# Substitutions in a nanobody against ribosomal protein L28

Target, 50S ribosomal protein L28 from Cyanophyceae: MKLKIIGKCGSLNQFVRKVKNSKGQIVLYPKVKGQRNPNNPRHWAWNLTWKDKVDDKFISRSTNVPPGRVSQVKAMILENLDISEIQAFLKR

Starting binder, a 123-residue nanobody: EVQLLESGGGEVQPGGSLRLSCAASGFTFSTYSMSWYRQAPGKQREWVSVILEGGYTFYAESVKGRFTISRDNAKNTLYLQMSSLRAEDTAVYYCVRGFDLSGLYADLGPKYWGQGTLVTVKP

The predicted pose of the binder on its target:
């Protein structure tokens, strides 16, 4: 099951990266021994997505979230903190 | 049964300080985010501050630099140190249990609210 936590200011998303290698094969990242565990954040890629208003248009933005920061970002989204607070936390 | 019991409210002069406490029981305190909210007479409830299970803190702009949220997981107690108090800080302050953050799919159930403690900053 892929987690998506939706808040007022943005969303935290769980996914896998598909990367084609030099032999044309699709490789999934992060690499995991055995089956991916839905409850292990290190088995997945994570990003924070949000929309900025620029010149009366909404532009989609995203940034990666390290697995060790996932629980904190989840909490900040659920508490409806501004996206700027979450971005500042991620730069620490 | 979840219980949140606030204390430490009272009357104070402008520029004064108060420390609020919230004694928590009936749940695993250390894994939850904990917040303070306040409600002034005739106004909607307003978020004041949050502390995450890992100790990270965040504040409403109106209280930044004046209020400090903290927790003591060994005593199951949440604190709010308020300083440089102003008349507009007069409100009932509520201790609020947020979300269990111990796992990715941990309980996202409703927030629990204490009964509140009144803070009055006299003009």
């Amino acid at each position: 099951m892929k987690l998506k936590i939706i808040g007022k200011c943005g969303s935290l998303n769980q996914f896998v990266r598909k990367v084609k290698n030099s032999k044309g094969q699709i490789v999934l990242y992060p690499k995991v021994k055995g089956q991916r565990n839905p409850n292990n954040p290190r088995h997945w890629a994570w990003n924070l997505t949000w929309k900025d208003k620029v010149d009366d248009k909404f532009i989609s933005r995203s940034t990666n979230v390290p697995p060790g920061r996932v629980s904190q970002v989840k909490a900040m989204i659920l508490e409806n903190l501004d996206i700027s607070e979450i971005q500042a936390f991620l730069k620490r | 049964e979840v219980q949140l019991l606030e204390s430490g409210g009272g009357e104070v002069q402008p520029g004064g300080s108060l420390r609020l406490s919230c004694a928590a029981s009936g749940f695993t305190f250390s894994t939850y985010s904990m917040s303070w909210y306040r409600q002034a007479p005739g106004k909607q409830r307003e978020w004041v501050s949050v502390i995450l299970e890992g100790g990270y803190t965040f504040y409403a702009e109106s209280v930044k630099g004046r209020f400090t949220i903290s927790r003591d997981n060994a005593k199951n107690t949440l604190y709010l140190q308020m300083s440089s108090l102003r008349a507009e800080d007069t409100a009932v302050y509520y201790c609020v249990r947020g979300f269990d953050l111990s796992g990715l799919y941990a309980d996202l159930g409703p927030k629990y609210w204490g009964q509140g403690t009144l803070v009055t900053v006299k003009p």

All structures and outcomes here were computed, and none was measured by experiment. Residues are numbered sequentially along each chain, not by an antibody scheme.

The modelled site centred on a helical stretch of the target, where nonpolar Ala75, Met76 and Leu78 lay among Gln72, Lys74 and Glu79. The binder's CDR2 covered one side, reaching target Leu81 and Phe89. CDR3 covered the other, extending to target Trp46, the loop from Pro38 to Pro41 and the N-terminus. Between them, target Glu79 formed a hydrogen bond with binder Ser33 and a salt bridge with binder Lys111.

Each design was made from, and compared with, the parent sequence, meaning the best design up to that point.

## The CDR3 tip and the central binding face

Design 1 introduced Ser35Gly/Tyr105Glu, and its predicted binding underperformed the parent sequence. In CDR3, Tyr105 had rested against target Met1, Leu3, Pro38 and Asn39 and hydrogen-bonded to Gln14, while Ser35 in CDR1 had only grazed target Glu79. The variant could not be placed reliably on the target. A charge may have suited the partly nonpolar patch poorly, though glycine could also have loosened the binder's backbone.

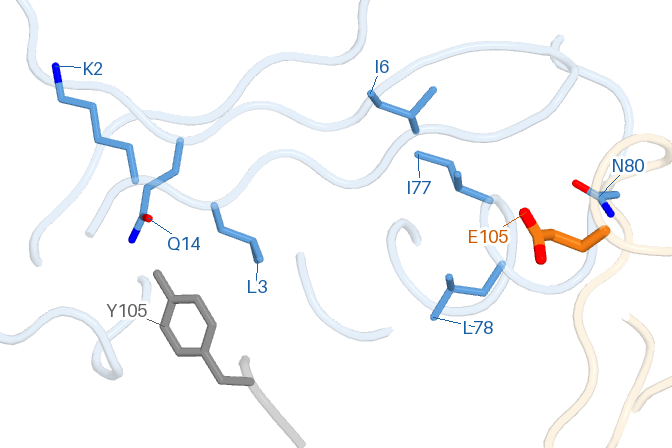
Tyr105Glu, with the variant laid onto the parent's pose, showing the old side chain in gray, the new one in orange and target residues including Leu3, Ile6 and Gln14 in blue. These views use one predicted model apiece and draw its polar contacts as dashes; the discussion ignores those that don't recur across predictions.

When Ser35Met/Tyr56Ala/Tyr105Phe was introduced in design 2, the complex was predicted to be weaker, and its geometry was uncertain. Alanine removed the CDR2 ring that had lain against target Gln72 and Phe89. Phenylalanine kept a ring at binder position 105 but lacked the hydroxyl suited to bonding with target Gln14, and methionine added bulk near target Glu79. Any of the three could have contributed.

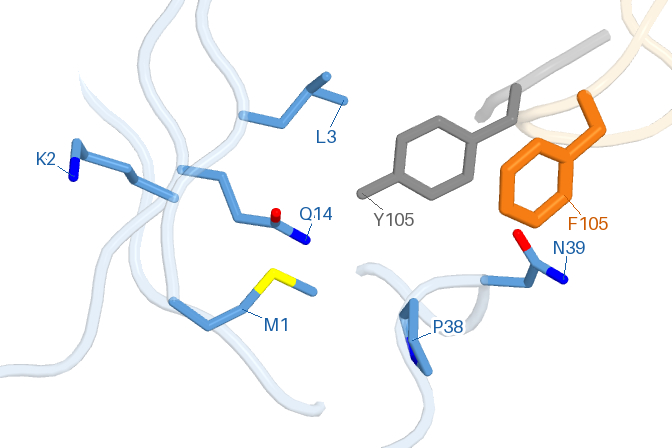
Tyr105Phe beside target Met1, Leu3, Gln14, Pro38 and Asn39.

Design 3 put Val50Tyr/Phe58Tyr/Tyr105Gln in the nanobody: by prediction, a poorer binder than the parent sequence. In CDR2, Val50 had sat against target Glu79, and Phe58 against target Met76 and Leu81. No dependable binding mode emerged. Possible costs were crowding at position 50, a hydroxyl brought to a nonpolar surface at 58, and the loss of ring packing at 105.

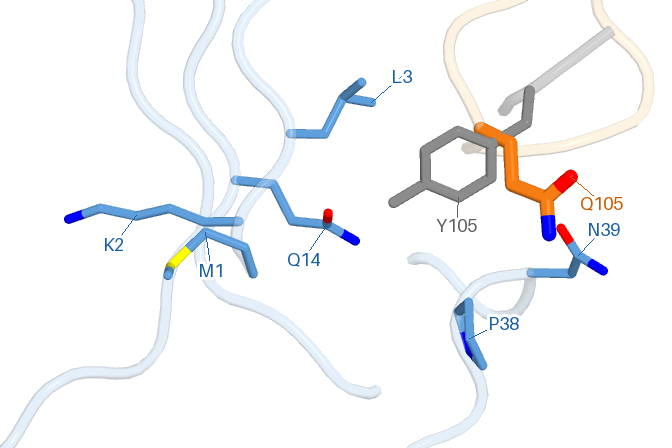
Tyr105Gln with target Met1, Leu3, Gln14, Pro38 and Asn39.

Were the binder to take on Phe58Arg/Tyr105Trp/Lys111Leu, as in design 4, the expected result would be a loss in binding strength. Leucine could not keep the salt bridge from binder Lys111 to target Glu79, arginine put a charge where Phe58 had met hydrophobic side chains, and tryptophan needed more room than Tyr105. These remained inferences, since the complex was not modelled with confidence.

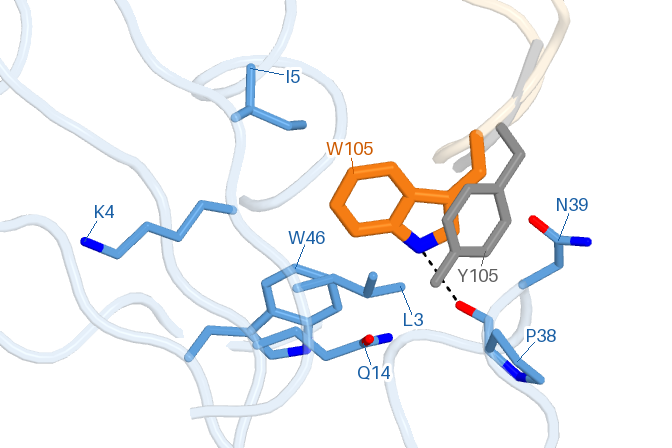
Tyr105Trp near target Leu3, Ile5, Gln14, Asn39 and Trp46.

## CDR2 and its neighbours

In design 5, the complex between the target and the Tyr56Phe/Ala106Asp variant was predicted to be tighter than that of the parent sequence. Binder Phe56 lay against target Gln72 and Phe89 just as tyrosine had, suggesting that the hydroxyl was dispensable. In CDR3, Ala106 had brushed target Lys74, whereas Asp106 made no lasting contact. The contacts did not explain the gain. Both substitutions were carried forward.

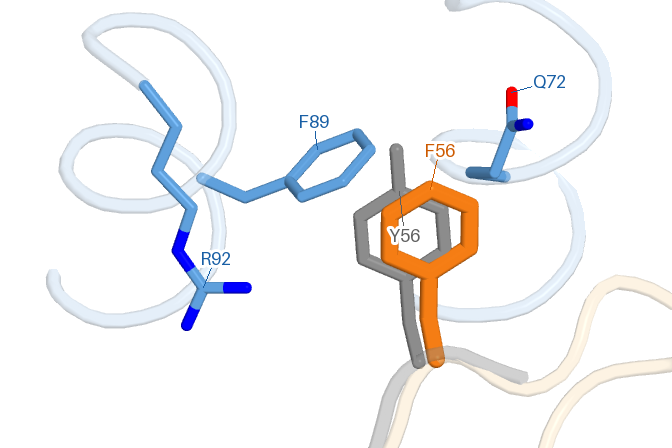
Tyr56Phe with target Gln72, Phe89 and Arg92.

The Ser35Asn/Val50Ala variant, design 6, underperformed the new parent sequence in computed binding and had no well-defined placement. Both binder positions had faced target Glu79, Ser35 marginally and Val50 more closely. Enlarging one side chain while shrinking the other may have spoiled the fit around that glutamate.

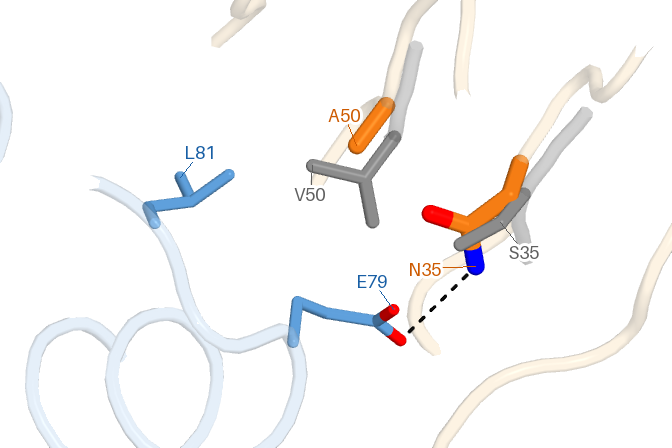
Ser35Asn/Val50Ala beside target Glu79 and Leu81.

## Around target Lys74 and Leu78

When Phe99Trp/Leu104Thr/Pro110Leu was introduced in design 7, the predicted complex was far weaker. In the parent's CDR3, Phe99 had contacted target Leu78, and Pro110 had no stable partner. Binder Leu104 had nestled among target Asn39, Pro41 and Trp46, with its backbone hydrogen-bonded to Lys74. Threonine offered that hollow less nonpolar surface, and losing proline may have freed the loop, but without a trustworthy structure the cause stayed open.

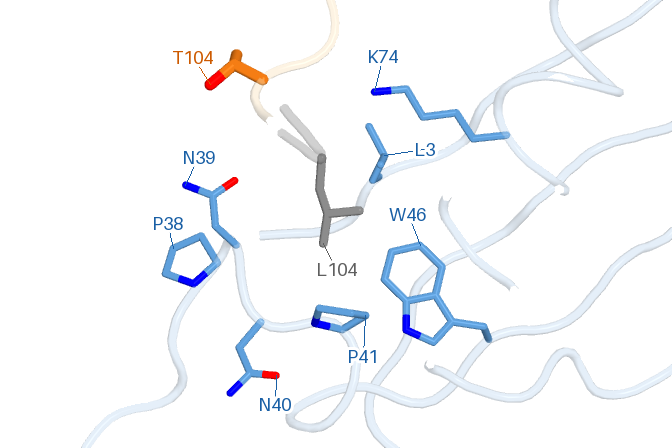
Leu104Thr, with the variant laid onto the parent's pose, near target Asn39, Pro41, Trp46 and Lys74.

Design 8 placed Leu104Thr/Tyr105Met in CDR3: likely a poorer binder than the parent sequence, as modelled. Thr104 kept the contact with target Asn39 and the backbone bond to Lys74 but no longer reached Pro41 or Trp46. Met105 gave up tyrosine's hydrogen bonds to target Gln14 and the Pro38 backbone, and lay against Leu3, Ile5, Trp46 and Lys74.

Elsewhere, binder Tyr37 replaced Ser33 as a hydrogen-bond partner of target Glu79, and binder Gly103 lost its backbone bond to target Lys74. The methionine's new packing apparently did not cover the losses.

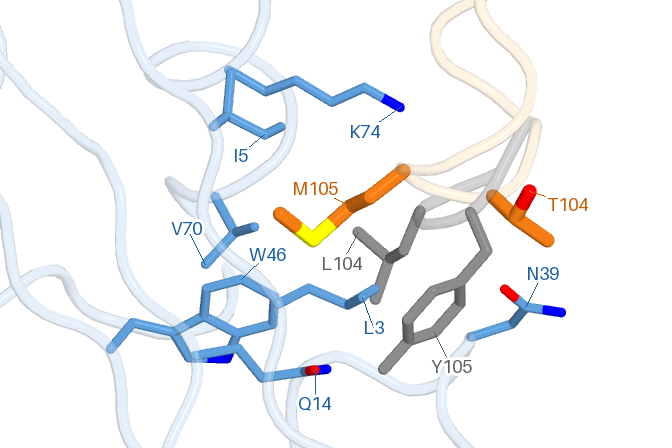
Leu104Thr/Tyr105Met among target Leu3, Ile5, Asn39, Trp46 and Lys74.

Were the binder to take on Tyr105Gly/Leu108Tyr, as in design 9, the computed result would be about no change in binding. Gly105 shed all of tyrosine's side-chain contacts but took over from binder Leu104 in making a backbone hydrogen bond to target Lys74. Tyr108 kept leucine's contact with target Leu78 and extended to Ile5 and Lys74. Its broader surface may have offset the missing ring, so Tyr105 was apparently not indispensable. The parent sequence was retained.

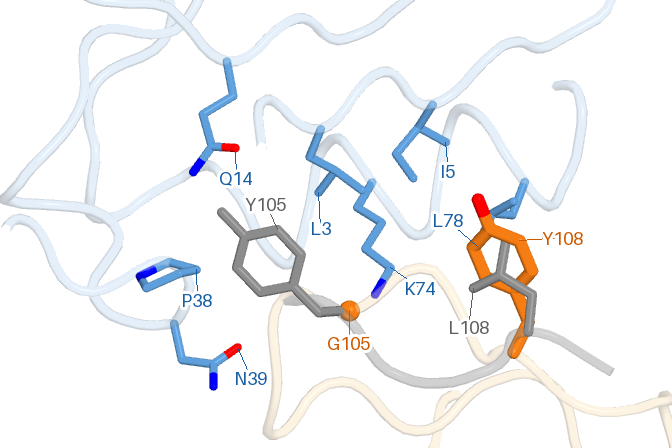
Tyr105Gly/Leu108Tyr with target Ile5, Gln14, Pro38, Lys74 and Leu78.

In design 10, the complex with the Leu101Trp/Leu108Arg/Lys111Asn variant was predicted to hold far less tightly than the parent's, with no reliable orientation. The two CDR3 leucines had covered target Ala75 and Leu78. Tryptophan may have been too large against the helix and arginine too polar for that surface, while neutral asparagine could not replace the salt bridge to target Glu79.

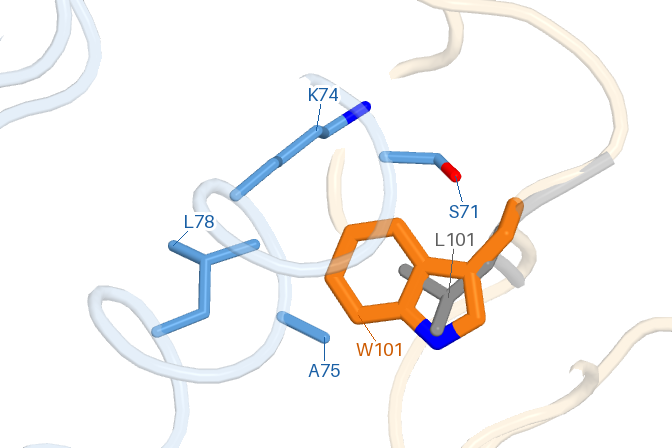
Leu101Trp beside target Ser71, Lys74, Ala75 and Leu78.

## CDR2 and CDR3 on either side of the helix

Design 11 carried Phe56Leu/Gly98Thr, and its predicted binding fell far below that of the parent sequence. Leucine removed the flat CDR2 ring that had met target Gln72 and Phe89. At the base of CDR3, threonine added a branched side chain where Gly98 had just skimmed target Glu79. Lost aromatic packing and crowding were both plausible, but the bound arrangement was too uncertain to tell.

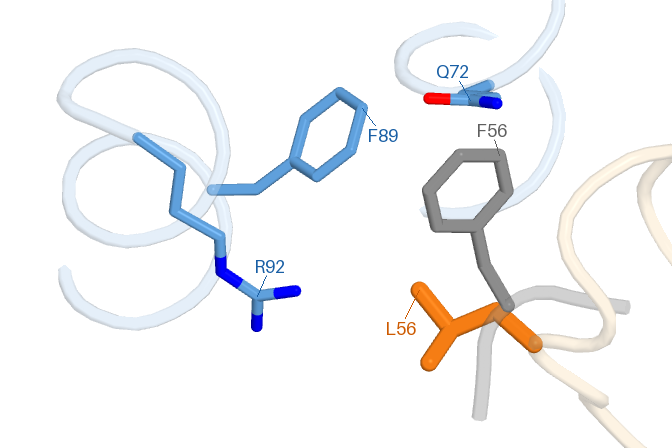
Phe56Leu with target Gln72, Phe89 and Arg92.

When Phe99Trp/Leu104Thr/Tyr105Met was introduced in design 12, the modelled complex was tighter, and the binder shifted on the target. Trp99 spanned target Ala75, Leu78 and Glu79, where phenylalanine had reached only Leu78. Thr104 made only glancing contacts. Met105 left the target's N-terminal region and took over Leu104's former partners, target Asn39, Pro41 and Trp46, adding Val70, Lys74 and a backbone-to-backbone hydrogen bond with Asn39.

Target Glu79 gained a hydrogen bond from binder Tyr37 and lost its contacts with Ser33 and Val50. Binder Leu52 moved from target Ala75 to Met76, and binder Phe56 reached target Arg92.

Only Phe99Trp separated this design from design 8, so the larger ring made the difference in this background. It had not sufficed in design 7, which had Pro110Leu instead of Tyr105Met, suggesting that these CDR3 residues depended on one another. All three substitutions entered the parent sequence.

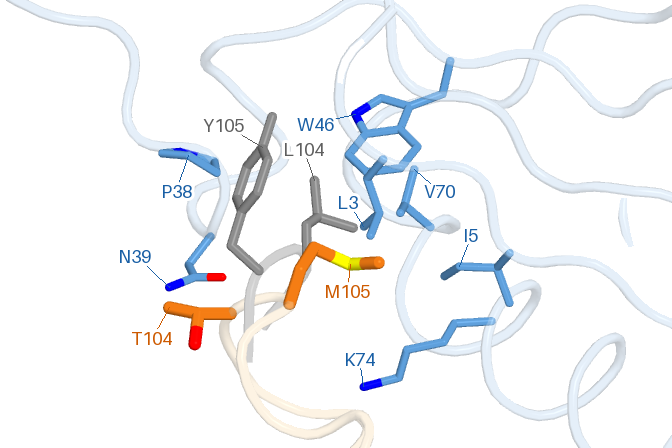
Leu104Thr/Tyr105Met, with the old binder laid onto the new pose, near target Asn39, Trp46, Val70 and Lys74.

Design 13 put Leu52Ile/Thr104Asn in the nanobody: a poorer predicted binder than the parent sequence. Ile52 kept target Gln72 and Met76 and added Ala75, while Asn104 made a backbone hydrogen bond to target Lys74. Other gains included a hydrogen bond from binder Glu53 to target Ser71. However, binder Ser35 lost a hydrogen bond to target Glu79, and binder Phe58 and Trp99 parted from target Glu85 and Ala75, respectively. Those losses may have outweighed the gains, though the contacts gave no clear explanation.

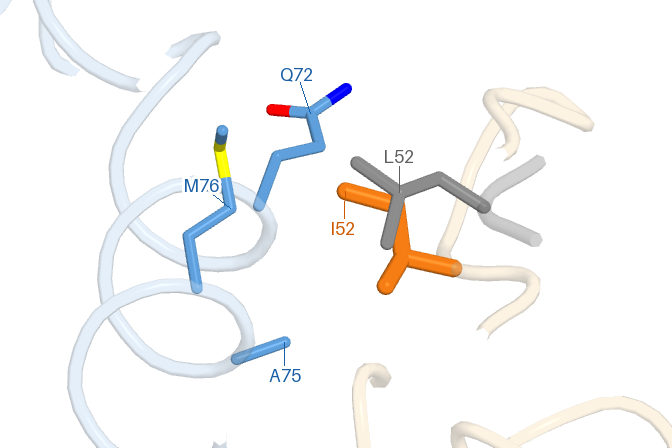
Leu52Ile beside target Gln72, Ala75 and Met76.

Were the binder to take on Glu53Asn/Leu108Glu/Pro110Leu, as in design 14, the predicted result would be a large improvement in binding. In CDR2, Asn53 hydrogen-bonded to target Gln72, which glutamate had hardly reached, pairing two amides that can each donate and accept. In CDR3, Glu108 gave up leucine's contacts with target Ile5 and Lys74, while Leu110 settled against target Glu79, which proline had not engaged.

Framework Trp47 gained a hydrogen bond to that same glutamate, binder Leu52 reached target Phe89, and the backbone of binder Asp106 bonded to target Lys74. Binder Met105 lost target Val70 and Lys74, and binder Gly103 lost a backbone bond to target Ser71. Better enclosure of target Glu79 may have helped, but no single substitution could be credited, and Pro110Leu had also been part of design 7. All three were carried forward.

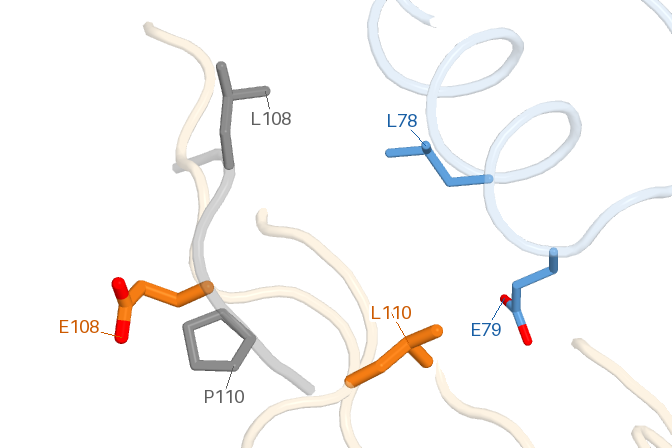
Leu108Glu/Pro110Leu, with the old binder laid onto the new pose, beside target Leu78 and Glu79.

## The target surface from Ala75 to Phe89

In design 15, the complex with the Trp99Tyr/Asp100Tyr/Gly103Thr variant was computed to be far less tight than the parent's, and no convincing placement was found. Tyrosine offered a smaller ring than Trp99 had laid across target Ala75, Leu78 and Glu79. Binder Asp100 and Gly103 had only brushed target Ser71, and Gly103 also Pro41, so added bulk there may have acted by distorting CDR3.

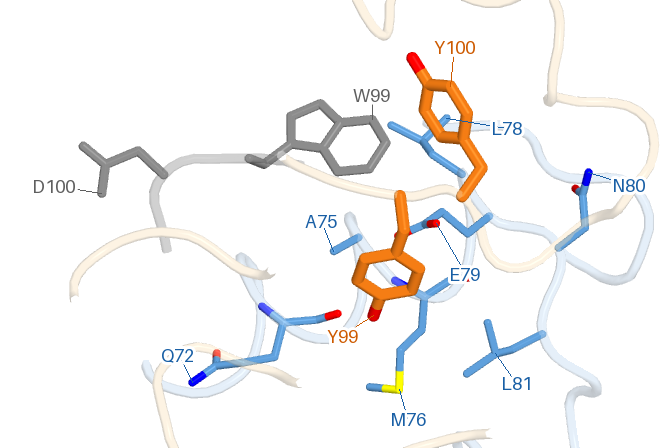
Trp99Tyr/Asp100Tyr, with the variant laid onto the parent's pose, near target Gln72, Ala75, Leu78 and Glu79.

The Trp99Ile/Asp100Val variant, design 16, underperformed the parent sequence by a wide margin in predicted binding. Isoleucine probably could not cover the target helix as the flat indole had, and two adjacent β-branched residues may have altered the loop's course. The modelled complex was too uncertain to confirm either idea.

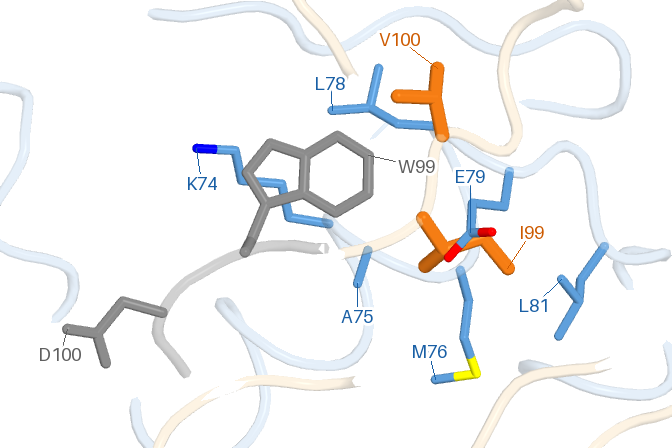
Trp99Ile/Asp100Val, with the variant laid onto the parent's pose, near target Lys74, Ala75, Leu78 and Glu79.

In design 17, the Phe58Arg/Trp99Ile variant was expected to bind far less tightly than the parent sequence, and its position on the target was unresolved. Binder Phe58 had lain among target Met76, Leu81, Glu85 and Phe89. Arginine could in principle have paired with the glutamate, but seemed ill suited to the rest of that patch. Since Trp99's ring went too, the two costs could not be separated.

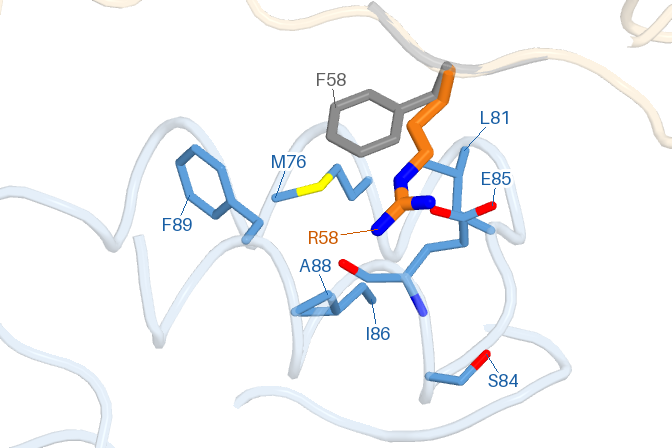
Phe58Arg, with the variant laid onto the parent's pose, among target Met76, Leu81, Glu85 and Phe89.

## The whole interface

Design 14 was the best overall, with far better predicted binding than the start. It combined Tyr56Phe/Ala106Asp, Phe99Trp/Leu104Thr/Tyr105Met and Glu53Asn/Leu108Glu/Pro110Leu.

Final sequence: EVQLLESGGGEVQPGGSLRLSCAASGFTFSTYSMSWYRQAPGKQREWVSVILNGGFTFYAESVKGRFTISRDNAKNTLYLQMSSLRAEDTAVYYCVRGWDLSGTMDDEGLKYWGQGTLVTVKP

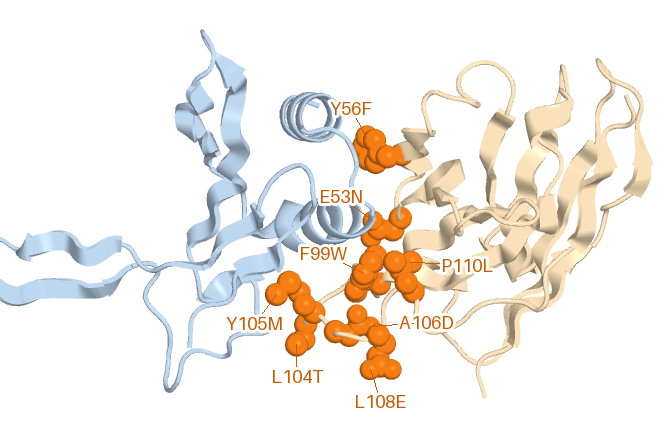
The final complex, with the target in pale blue, the binder in pale orange and side chains that differ from the start as orange spheres.

The predictions favored a binder that surrounded target Glu79 with hydrogen-bond donors, here Ser35, Tyr37 and Trp47, and flanked it with nonpolar Leu110 and Trp99. The broad ring at binder position 99, which also covered target Ala75 and Leu78, had the clearest individual support.

In CDR2, they favored hydrophobic Leu52 and aromatic Phe56 and Phe58 over the patch formed by target Met76, Leu81 and Phe89. Polar pairs lined its edges: binder Asn53 with target Gln72, and framework Lys64 with target Glu85. At the CDR3 tip, they favored a flexible nonpolar side chain against target Pro41 and Trp46, first Leu104 and later Met105, with the loop's backbone available to bond to target Lys74.

Designs fared worse when they removed the ring at binder position 56, made 58 more polar, shrank Trp99, or changed Ser35 or Val50, although each such change came with others. The predictions therefore favored preserving those residues and judging CDR3 substitutions in combination, since the same ones appeared in both weaker and tighter modelled complexes.